Mutations in a nanobody designed against a PTS EIIB type-4 domain-containing protein

Target, a PTS EIIB type-4 domain-containing protein from Bacillota: MSTKIKLARIDKRLLHATVALNWNQFIDADNVLIVDPDYVNDPFIADVMQLCLPKTMKVKIFSIEQFLEYINEGRNIKAMVIFPNLSVACDAVKAGFRTKEIQMPYPASRMMIKSLSDYFSEEDIEKIRYIQSQGIRMFFQTAPFDNKDYSIFKK

Starting nanobody, numbered sequentially along the chain: QVQLQESGGGLVQAGGSLRLSCAASGYVFSFDLMGWYRQAPGKEREFVAAISKGGTTFYADSVKGRFTISRDNAKNTVYLQMNSLKPEDTAVYYCAANDIEEKPRTYWGQGTQVTVSS

Structure prediction before any mutation:
């Protein structure tokens, strides 16, 4: 038995609980696992997020190490995993996190993105390349009905 | 240095009302989230209510319909209007505030005592 990763997403807007609400109808998750070292022991943020979600859905905030322990304990859960930024996601992958793919929303809609350098710094591109080197596909998808857009993440 | 100061606590008879205020000093931006917790003797601190910068409100089931949270963003002040008070509402009430974008941590006040007598 193991944790099933139904969604892995990078999204800064953790307090905008609409991310979890919008996706829950489509990905059939029962747990929201937030990997945020800055908030791991903050009950206020966790309490507010839990109030935004159905009572059947549990929210937990983890450090990277706590997250890995939690998902590796053979739990029978269906998880939505949220990272606040690319740096935390990359660090989790460096620490052993594996999944099939990680999504992120498109950046601000007024910019056309034709290559990674149109949006990402060189430091961020190095993190993206590291994640990809571990067999993890990356793509843009802002909302559940949007198409998955792998185009700029392919060389 | 950010400080939160609660006021408005006191002794009130059951069925009465109190209005709590919490003013933040030492912070120039509006907090993304402000709210209230309470702690009765011998019990764990529990969530009461919260309000976002945009005015979205959140309430614990035990206070819904009786308590109203509001805020003044310009003053970095949050209010809790407590009506139809019950002895079970007796607790120290703590203010909480968080600004996720600037510094992602929660600030806590020192607390104000609310005592509801029968």
């Amino acid at each position: 038995m193991s944790t099933k990763i139904k969604l892995a997403r990078i999204d800064k807007r953790l307090l905008h609980a609409t991310v979890a609400l919008n996706w829950n109808q489509f990905i059939d998750a029962d747990n929201v696992l937030i990997v945020d070292p800055d908030y791991v022991n903050d009950p206020f943020i966790a309490d507010v997020m839990q109030l935004c979600l159905p009572k059947t859905m549990k929210v937990k905030i983890f450090s990277i190490e706590q997250f890995l322990e939690y998902i590796n304990e053979g739990r029978n859960i269906k998880a939505m995993v949220i990272f606040p930024n690319l740096s935390v996601a990359c660090d989790a992958v460096k620490a052993g996190f594996r999944t099939k793919e990680i999504q992120m929303p498109y950046p601000a809609s007024r910019m056309m993105i034709k290559s990674l350098s149109d949006y990402f710094s060189e430091e961020d591109i190095e993190k993206i390349r590291y994640i990809q080197s571990q067999g993890i596909r990356m793509f843009f998808q802002t909302a559940p009905f949007d198409n998955k857009d792998y185009s700029i993440f392919k060389k | 240095q950010v400080q939160l100061q609660e006021s408005g606590g006191g002794l009130v008879q059951a069925g009465g009302s109190l209005r709590l205020s919490c003013a933040a000093s030492g912070y120039v931006f509006s907090f993304d989230l402000m709210g209230w917790y309470r702690q009765a003797p011998g019990k764990e601190r529990e969530f009461v209510a919260a309000i976002s910068k945009g005015g979205t409100t959140f309430y614990a089931d035990s206070v819904k319909g009786r308590f109203t949270i509001s805020r003044d963003n310009a003053k970095n002040t949050v209010y809790l209007q407590m009506n139809s008070l019950k002895p079970e509402d007796t607790a120290v009430y703590y203010c909480a505030a968080n600004d996720i974008e600037e510094k992602p941590r929660t600030y806590w006040g020192q607390g104000t005592q609310v005592t509801v007598s029968s």

All structures, and all gains, losses and ties in binding, were computed rather than measured.

The first candidate combined Phe58Trp/Ile100Tyr. In the starting nanobody, the initial baseline, Phe58 of CDR2 lay against target Val48, Leu51 and Cys52, and Ile100 of CDR3 against target Tyr39 and Ile45. Against this baseline, the variant tied on predicted affinity and was set aside. Trp58 covered the same helical patch, apparently gaining little from its larger ring. Tyr100 traded target Ile45 for Lys12, Leu15 and a hydrogen bond to Asp36.

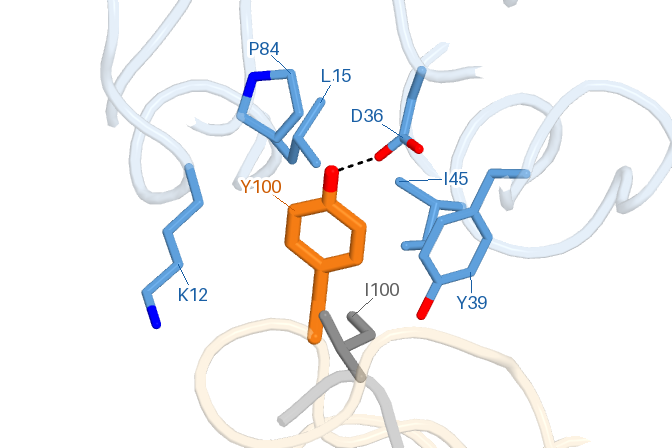
Ile100Tyr near target Lys12, Leu15, Asp36 and Tyr39, with the old side chain gray, the new one orange and target residues blue. In every panel, a dashed line is a polar contact in that particular model; the text counts only contacts that most of the models share.

Leu33Val shortened a CDR1 side chain that touched target Phe44 and Val48. Versus the baseline, the variant was predicted to be a much weaker binder. It could not be placed reliably on the target, suggesting that this baseline depended on leucine's reach to the hydrophobic helix.

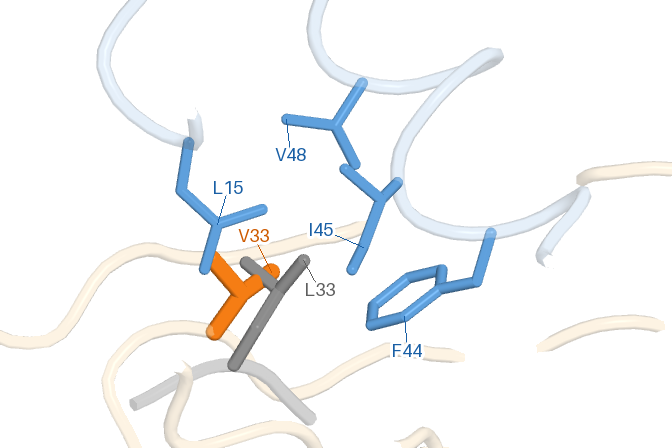
Leu33Val near target Phe44 and Val48.

Gly35Ser/Ile100Leu altered a CDR1 glycine that grazed target Phe44 and the isoleucine beside target Tyr39 and Ile45. Predicted affinity fell sharply relative to the baseline. No dependable binding geometry emerged. Serine may have crowded the space around Phe44, although its effect was not isolated.

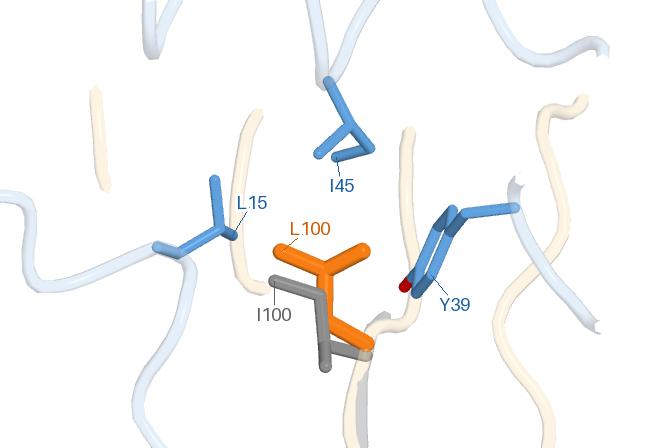
Ile100Leu, superimposed on the baseline pose, near target Leu15, Tyr39 and Ile45.

Phe58Lys/Arg105Ile replaced the ring on target Val48, Leu51 and Cys52, along with a CDR3 arginine that only brushed target Tyr39 and Asp42. Following these mutations, modelled binding was greatly reduced. The complex was poorly defined, plausibly because a charged lysine did not suit the nonpolar patch.

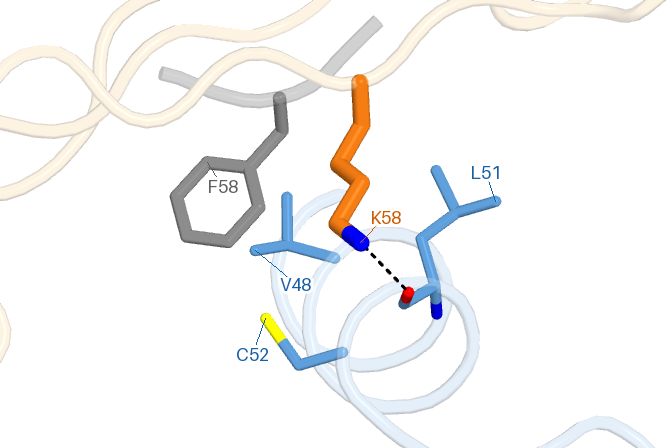
Phe58Lys near target Val48, Leu51 and Cys52.

Phe58Glu/Tyr59Trp changed the same ring and its CDR2 neighbor, which scarcely reached target Leu51. Against the baseline, this candidate lost heavily on computed affinity. Its placement was uncertain, but the cost of burying a carboxylate against hydrophobic residues offered a likely explanation.

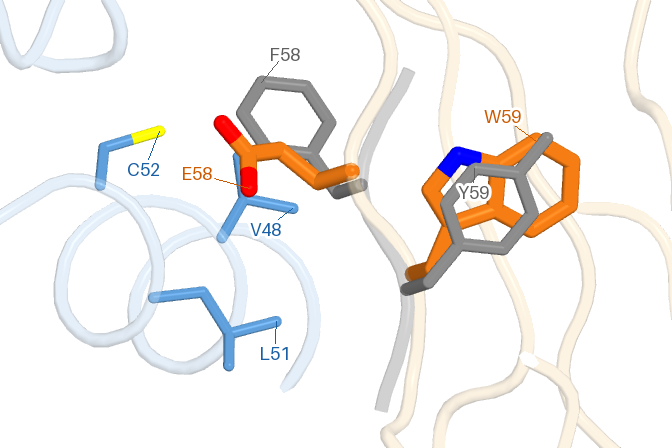
Phe58Glu/Tyr59Trp near target Val48, Leu51 and Cys52.

Gly35Asp/Phe58Arg substituted the glycine near target Phe44 and the ring on target Val48, Leu51 and Cys52. The variant was expected to bind far more weakly than the baseline. No credible complex was obtained. Both mutations put charges near the nonpolar face of the target helix, and either could have been responsible.

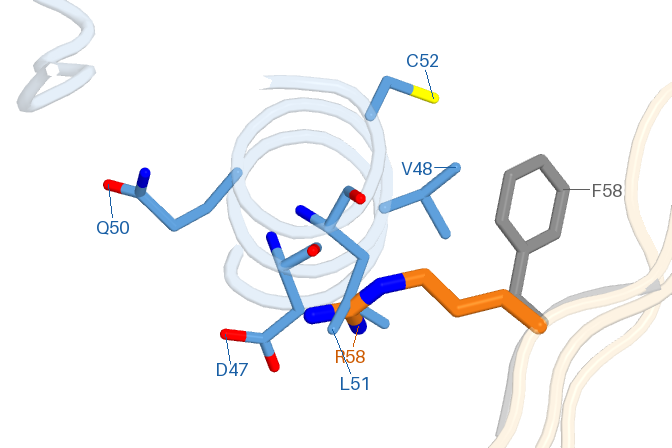
Phe58Arg, superimposed on the baseline pose, near target Asp47, Val48, Leu51 and Cys52.

Ala97Asn/Asn98Glu lay in CDR3. Ala97 made marginal contact with target Phe44, whereas Asn98 rested against target Tyr39, Phe44 and Ile45 and hydrogen-bonded to Tyr39. Computed affinity fell relative to the baseline. Asn97 remained peripheral, while Glu98 kept the packing but lost the hydrogen bond and sat close to target Asp42. The missing bond and repulsion between the acids probably contributed.

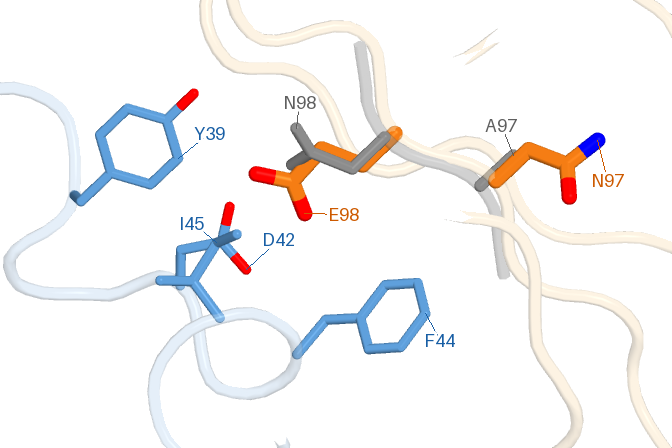
Ala97Asn/Asn98Glu near target Tyr39, Asp42, Phe44 and Ile45.

Ala96Trp/Pro104Tyr enlarged two CDR3 residues, the alanine touching target Phe44 and the proline touching target Asp38 and Tyr39. Following this change, predicted binding was severely reduced. The nanobody had no well-defined position on the target, perhaps because tryptophan could not fit the space that alanine had occupied.

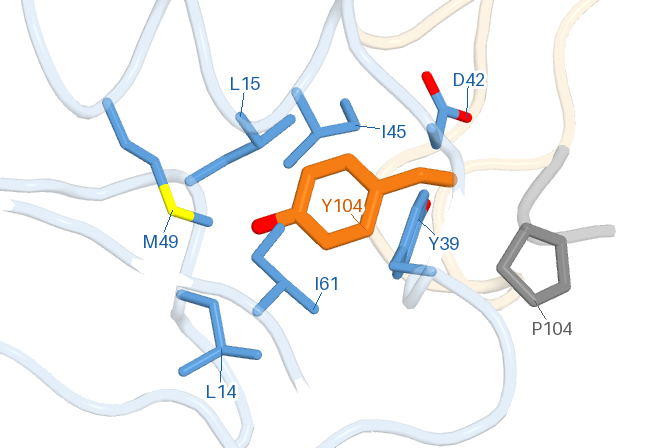
Pro104Tyr, superimposed on the baseline pose, near target Leu14, Tyr39, Asp42 and Ile45.

Phe58Ile/Ile100Arg exchanged the ring on target Val48, Leu51 and Cys52 and the isoleucine on target Tyr39 and Ile45. The candidate tied on modelled affinity, so the starting nanobody remained the baseline. Ile58 retained the helix contacts, suggesting that this site needed hydrophobicity more than aromaticity. Arg100 left target Ile45, touched Leu14 and Tyr39, and formed a salt bridge with Asp36.

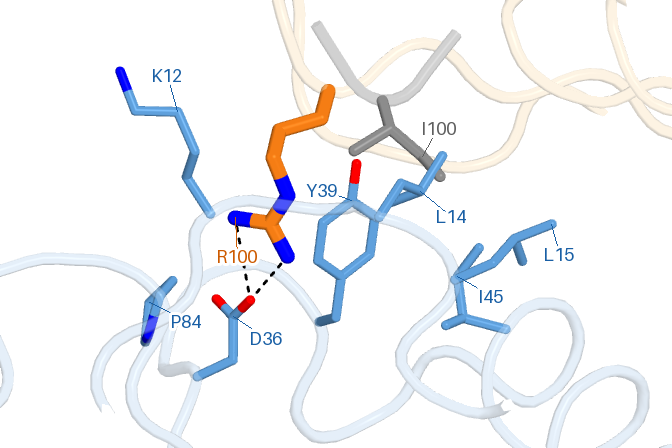
Ile100Arg near target Leu14, Asp36, Tyr39 and Ile45.

Ser52Trp/Phe58Ile paired the same replacement of the helix-facing ring with mutation of a CDR2 serine that had no persistent target contact. Versus the baseline, the variant was predicted to be the stronger binder, and it became the new baseline. Trp52 reached target His16 and Val48, while Ile58 touched Leu51 and Cys52. CDR3 gained contacts with target Lys12 and His16 but shed some with Asp38 and Tyr39, and nanobody Asp61 lost its salt bridge to target Lys55. Added burial by tryptophan was a plausible cause, though Ser52Trp was not tested alone.

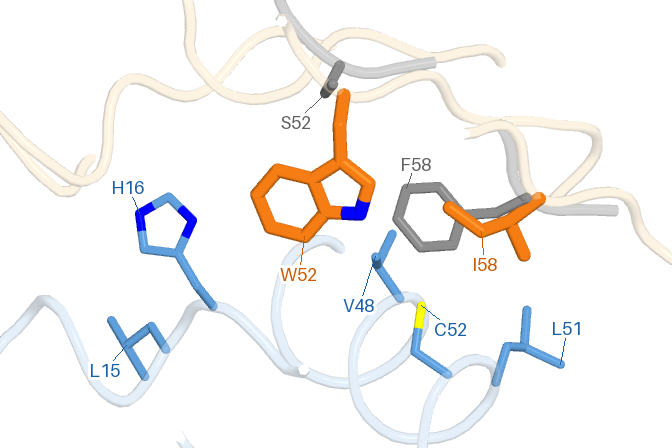
Ser52Trp/Phe58Ile near target His16, Val48, Leu51 and Cys52.

Pro104Arg replaced a proline that now met target Tyr39 through both packing and a backbone hydrogen bond. Predicted affinity rose relative to the baseline, and the mutation was carried forward. Arg104 lay against target Asp38 and Tyr39 and formed salt bridges with Asp36 and Asp38, so its long, positive side chain probably complemented this acidic loop. Elsewhere, some packing by nanobody Ile58 and Ile100 was lost, while the bridge to target Lys55 returned.

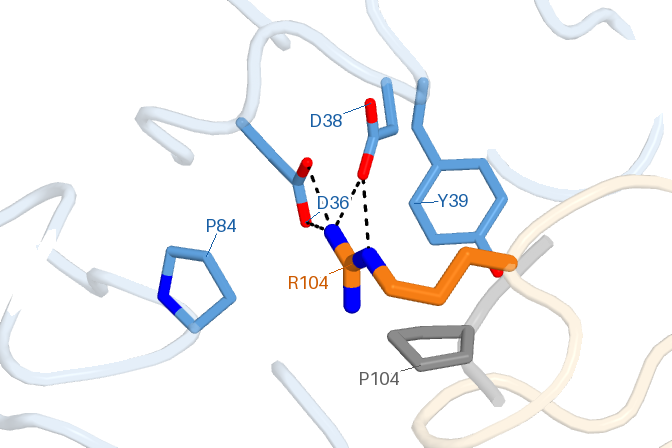
Pro104Arg near target Asp36, Asp38 and Tyr39.

Leu33Val/Arg104Gly trimmed the leucine on target Phe44 and Val48 and removed the arginine bridging target Asp36 and Asp38. Following these mutations, computed binding was essentially unaltered, and the baseline was kept. Gly104 made a backbone hydrogen bond to target Tyr39, and nanobody Lys103 took over the salt bridges, which may have compensated for the arginine. Val33 preserved leucine's contacts despite its earlier failure, possibly because Trp52 now helped to hold the helix.

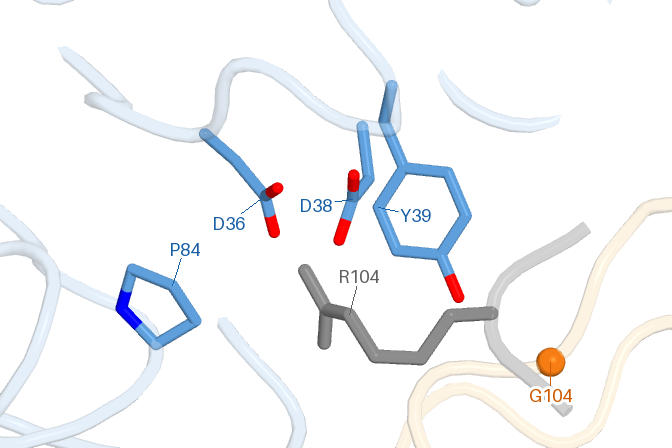
Arg104Gly near target Asp36, Asp38 and Tyr39.

Ala96Val added modest bulk to the alanine facing target Phe44. Against the baseline, it tied on predicted affinity and was not retained. Val96 still touched Phe44, but nanobody Trp108 no longer did, and nanobody Thr106 lost its backbone hydrogen bond to target Asp42. Any extra packing was apparently offset by disturbance of these neighbors.

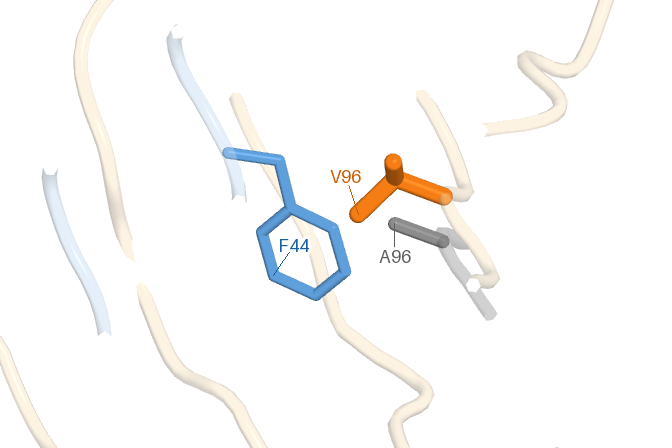
Ala96Val near target Phe44.

Asp32Glu/Ile100Leu lengthened a CDR1 residue lacking stable target contact and reshaped Ile100, which by then touched target Arg13, Leu14 and Ile45 and made a backbone hydrogen bond to Tyr39. The variant was modelled as the stronger binder and became the baseline. Glu32 reached target Arg13, Leu100 lay against Arg13 and Tyr39, and nanobody Trp52 gained target Leu15. Better packing around Arg13 may have helped, although no salt bridge to it appeared and the two mutations were not separated.

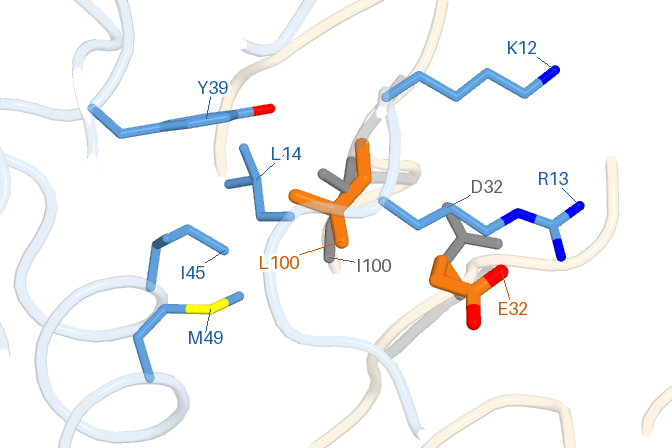
Asp32Glu/Ile100Leu near target Arg13, Leu14, Tyr39 and Ile45.

Leu100Arg/Arg104Pro replaced the leucine on target Arg13 and Tyr39 and the arginine paired with target Asp36 and Asp38. Computed affinity fell steeply relative to the baseline. Arg100 bridged to Asp36 and touched Leu14 and Tyr39, Pro104 merely rested against Asp38 and Tyr39, and nanobody Glu32 lost Arg13. An arginine at position 100 seemed unable to make up for the lost Asp38 bridge and Arg13 packing.

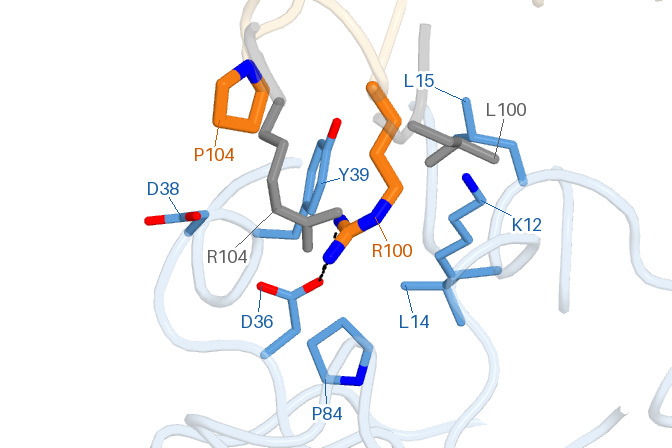
Leu100Arg/Arg104Pro near target Leu14, Asp36, Asp38 and Tyr39.

Leu33Ala/Met34Trp changed the CDR1 leucine on target Phe44 and Val48 and a methionine that hardly touched Phe44. Following these mutations, predicted binding was greatly reduced. Ala33 no longer reached Val48, Trp34 stayed marginal, and nanobody Tyr37, Phe47 and Ala50 lost contacts with the target helix. Alanine may have left a cavity, or tryptophan may have distorted the nanobody's core.

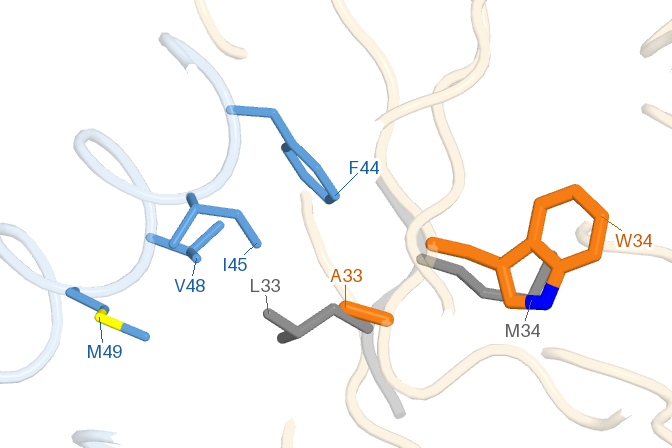
Leu33Ala/Met34Trp near target Phe44, Ile45 and Val48.

Leu100Tyr/Arg104Tyr put aromatic rings in place of the leucine on target Arg13 and Tyr39 and the arginine on the acidic loop. Against the baseline, the candidate lost heavily on modelled affinity. Tyr100 only grazed Arg13. Tyr104 contacted target Lys12, Asp36, Tyr39 and Pro84, with a backbone hydrogen bond to Tyr39, but this neutral ring apparently could not compensate for losing both the salt bridges and the Arg13 packing.

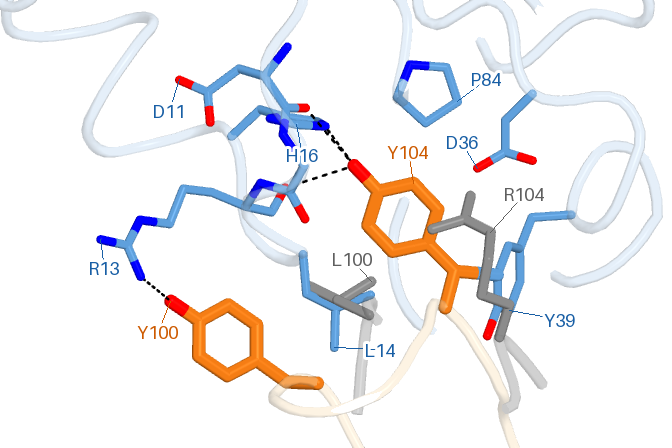
Leu100Tyr/Arg104Tyr near target Lys12, Arg13, Asp36, Tyr39 and Pro84.

Ala96Arg replaced the alanine beside target Phe44 with a long, basic side chain. Versus the baseline, it was predicted to be a far weaker binder. Arg96 still touched Phe44, but nanobody Trp108 lost that contact and nanobody Ile58 lost target Val48. Bulk and an unpaired charge were probably both unfavorable in this confined, nonpolar site.

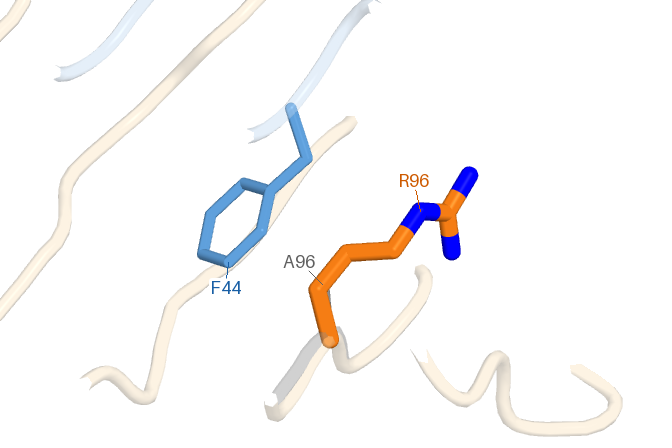
Ala96Arg near target Phe44.

The best design carried Asp32Glu/Ser52Trp/Phe58Ile/Ile100Leu/Pro104Arg. It was predicted to bind far better than the starting nanobody, and its interface was modelled with confidence.

Final nanobody: QVQLQESGGGLVQAGGSLRLSCAASGYVFSFELMGWYRQAPGKEREFVAAIWKGGTTIYADSVKGRFTISRDNAKNTVYLQMNSLKPEDTAVYYCAANDLEEKRRTYWGQGTQVTVSS

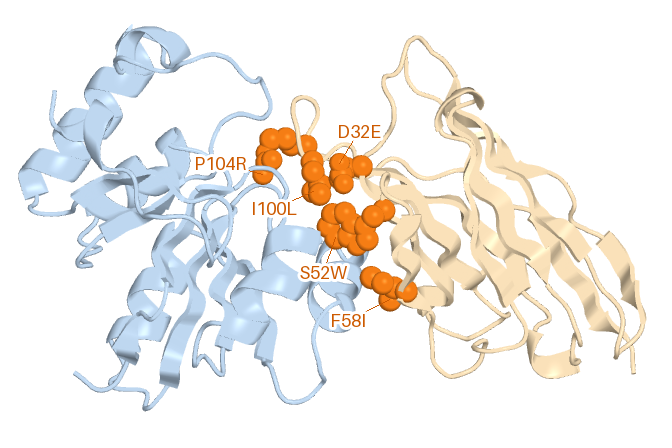
The final complex, with the target pale blue, the nanobody pale orange and side chains that differ from the start as orange spheres.

Overall, the predictions favored hydrophobic coverage of the target helix bearing Phe44, Val48 and Leu51. Nanobody Leu33, Tyr37, Ala50, Ala96, Asn98, Thr106 and Trp108 surrounded Phe44, while nanobody Phe47, Trp52 and a nonpolar residue at 58 extended the coverage. Position 96 suited a small side chain, and leucine was the most dependable choice at 33. At the target's loops, the models favored a neutral hydrogen-bonding residue at nanobody position 98 for Tyr39, a positive charge from 104 or 103 for Asp36 and Asp38, and nanobody Glu32 with Leu100 against Arg13. They argued against charges at nanobody positions 35 and 58, large residues at 96, alanine at 33, an acid at 98, and giving up the Arg13 packing together with the Asp38 salt bridge, although most of these inferences rested on paired mutations.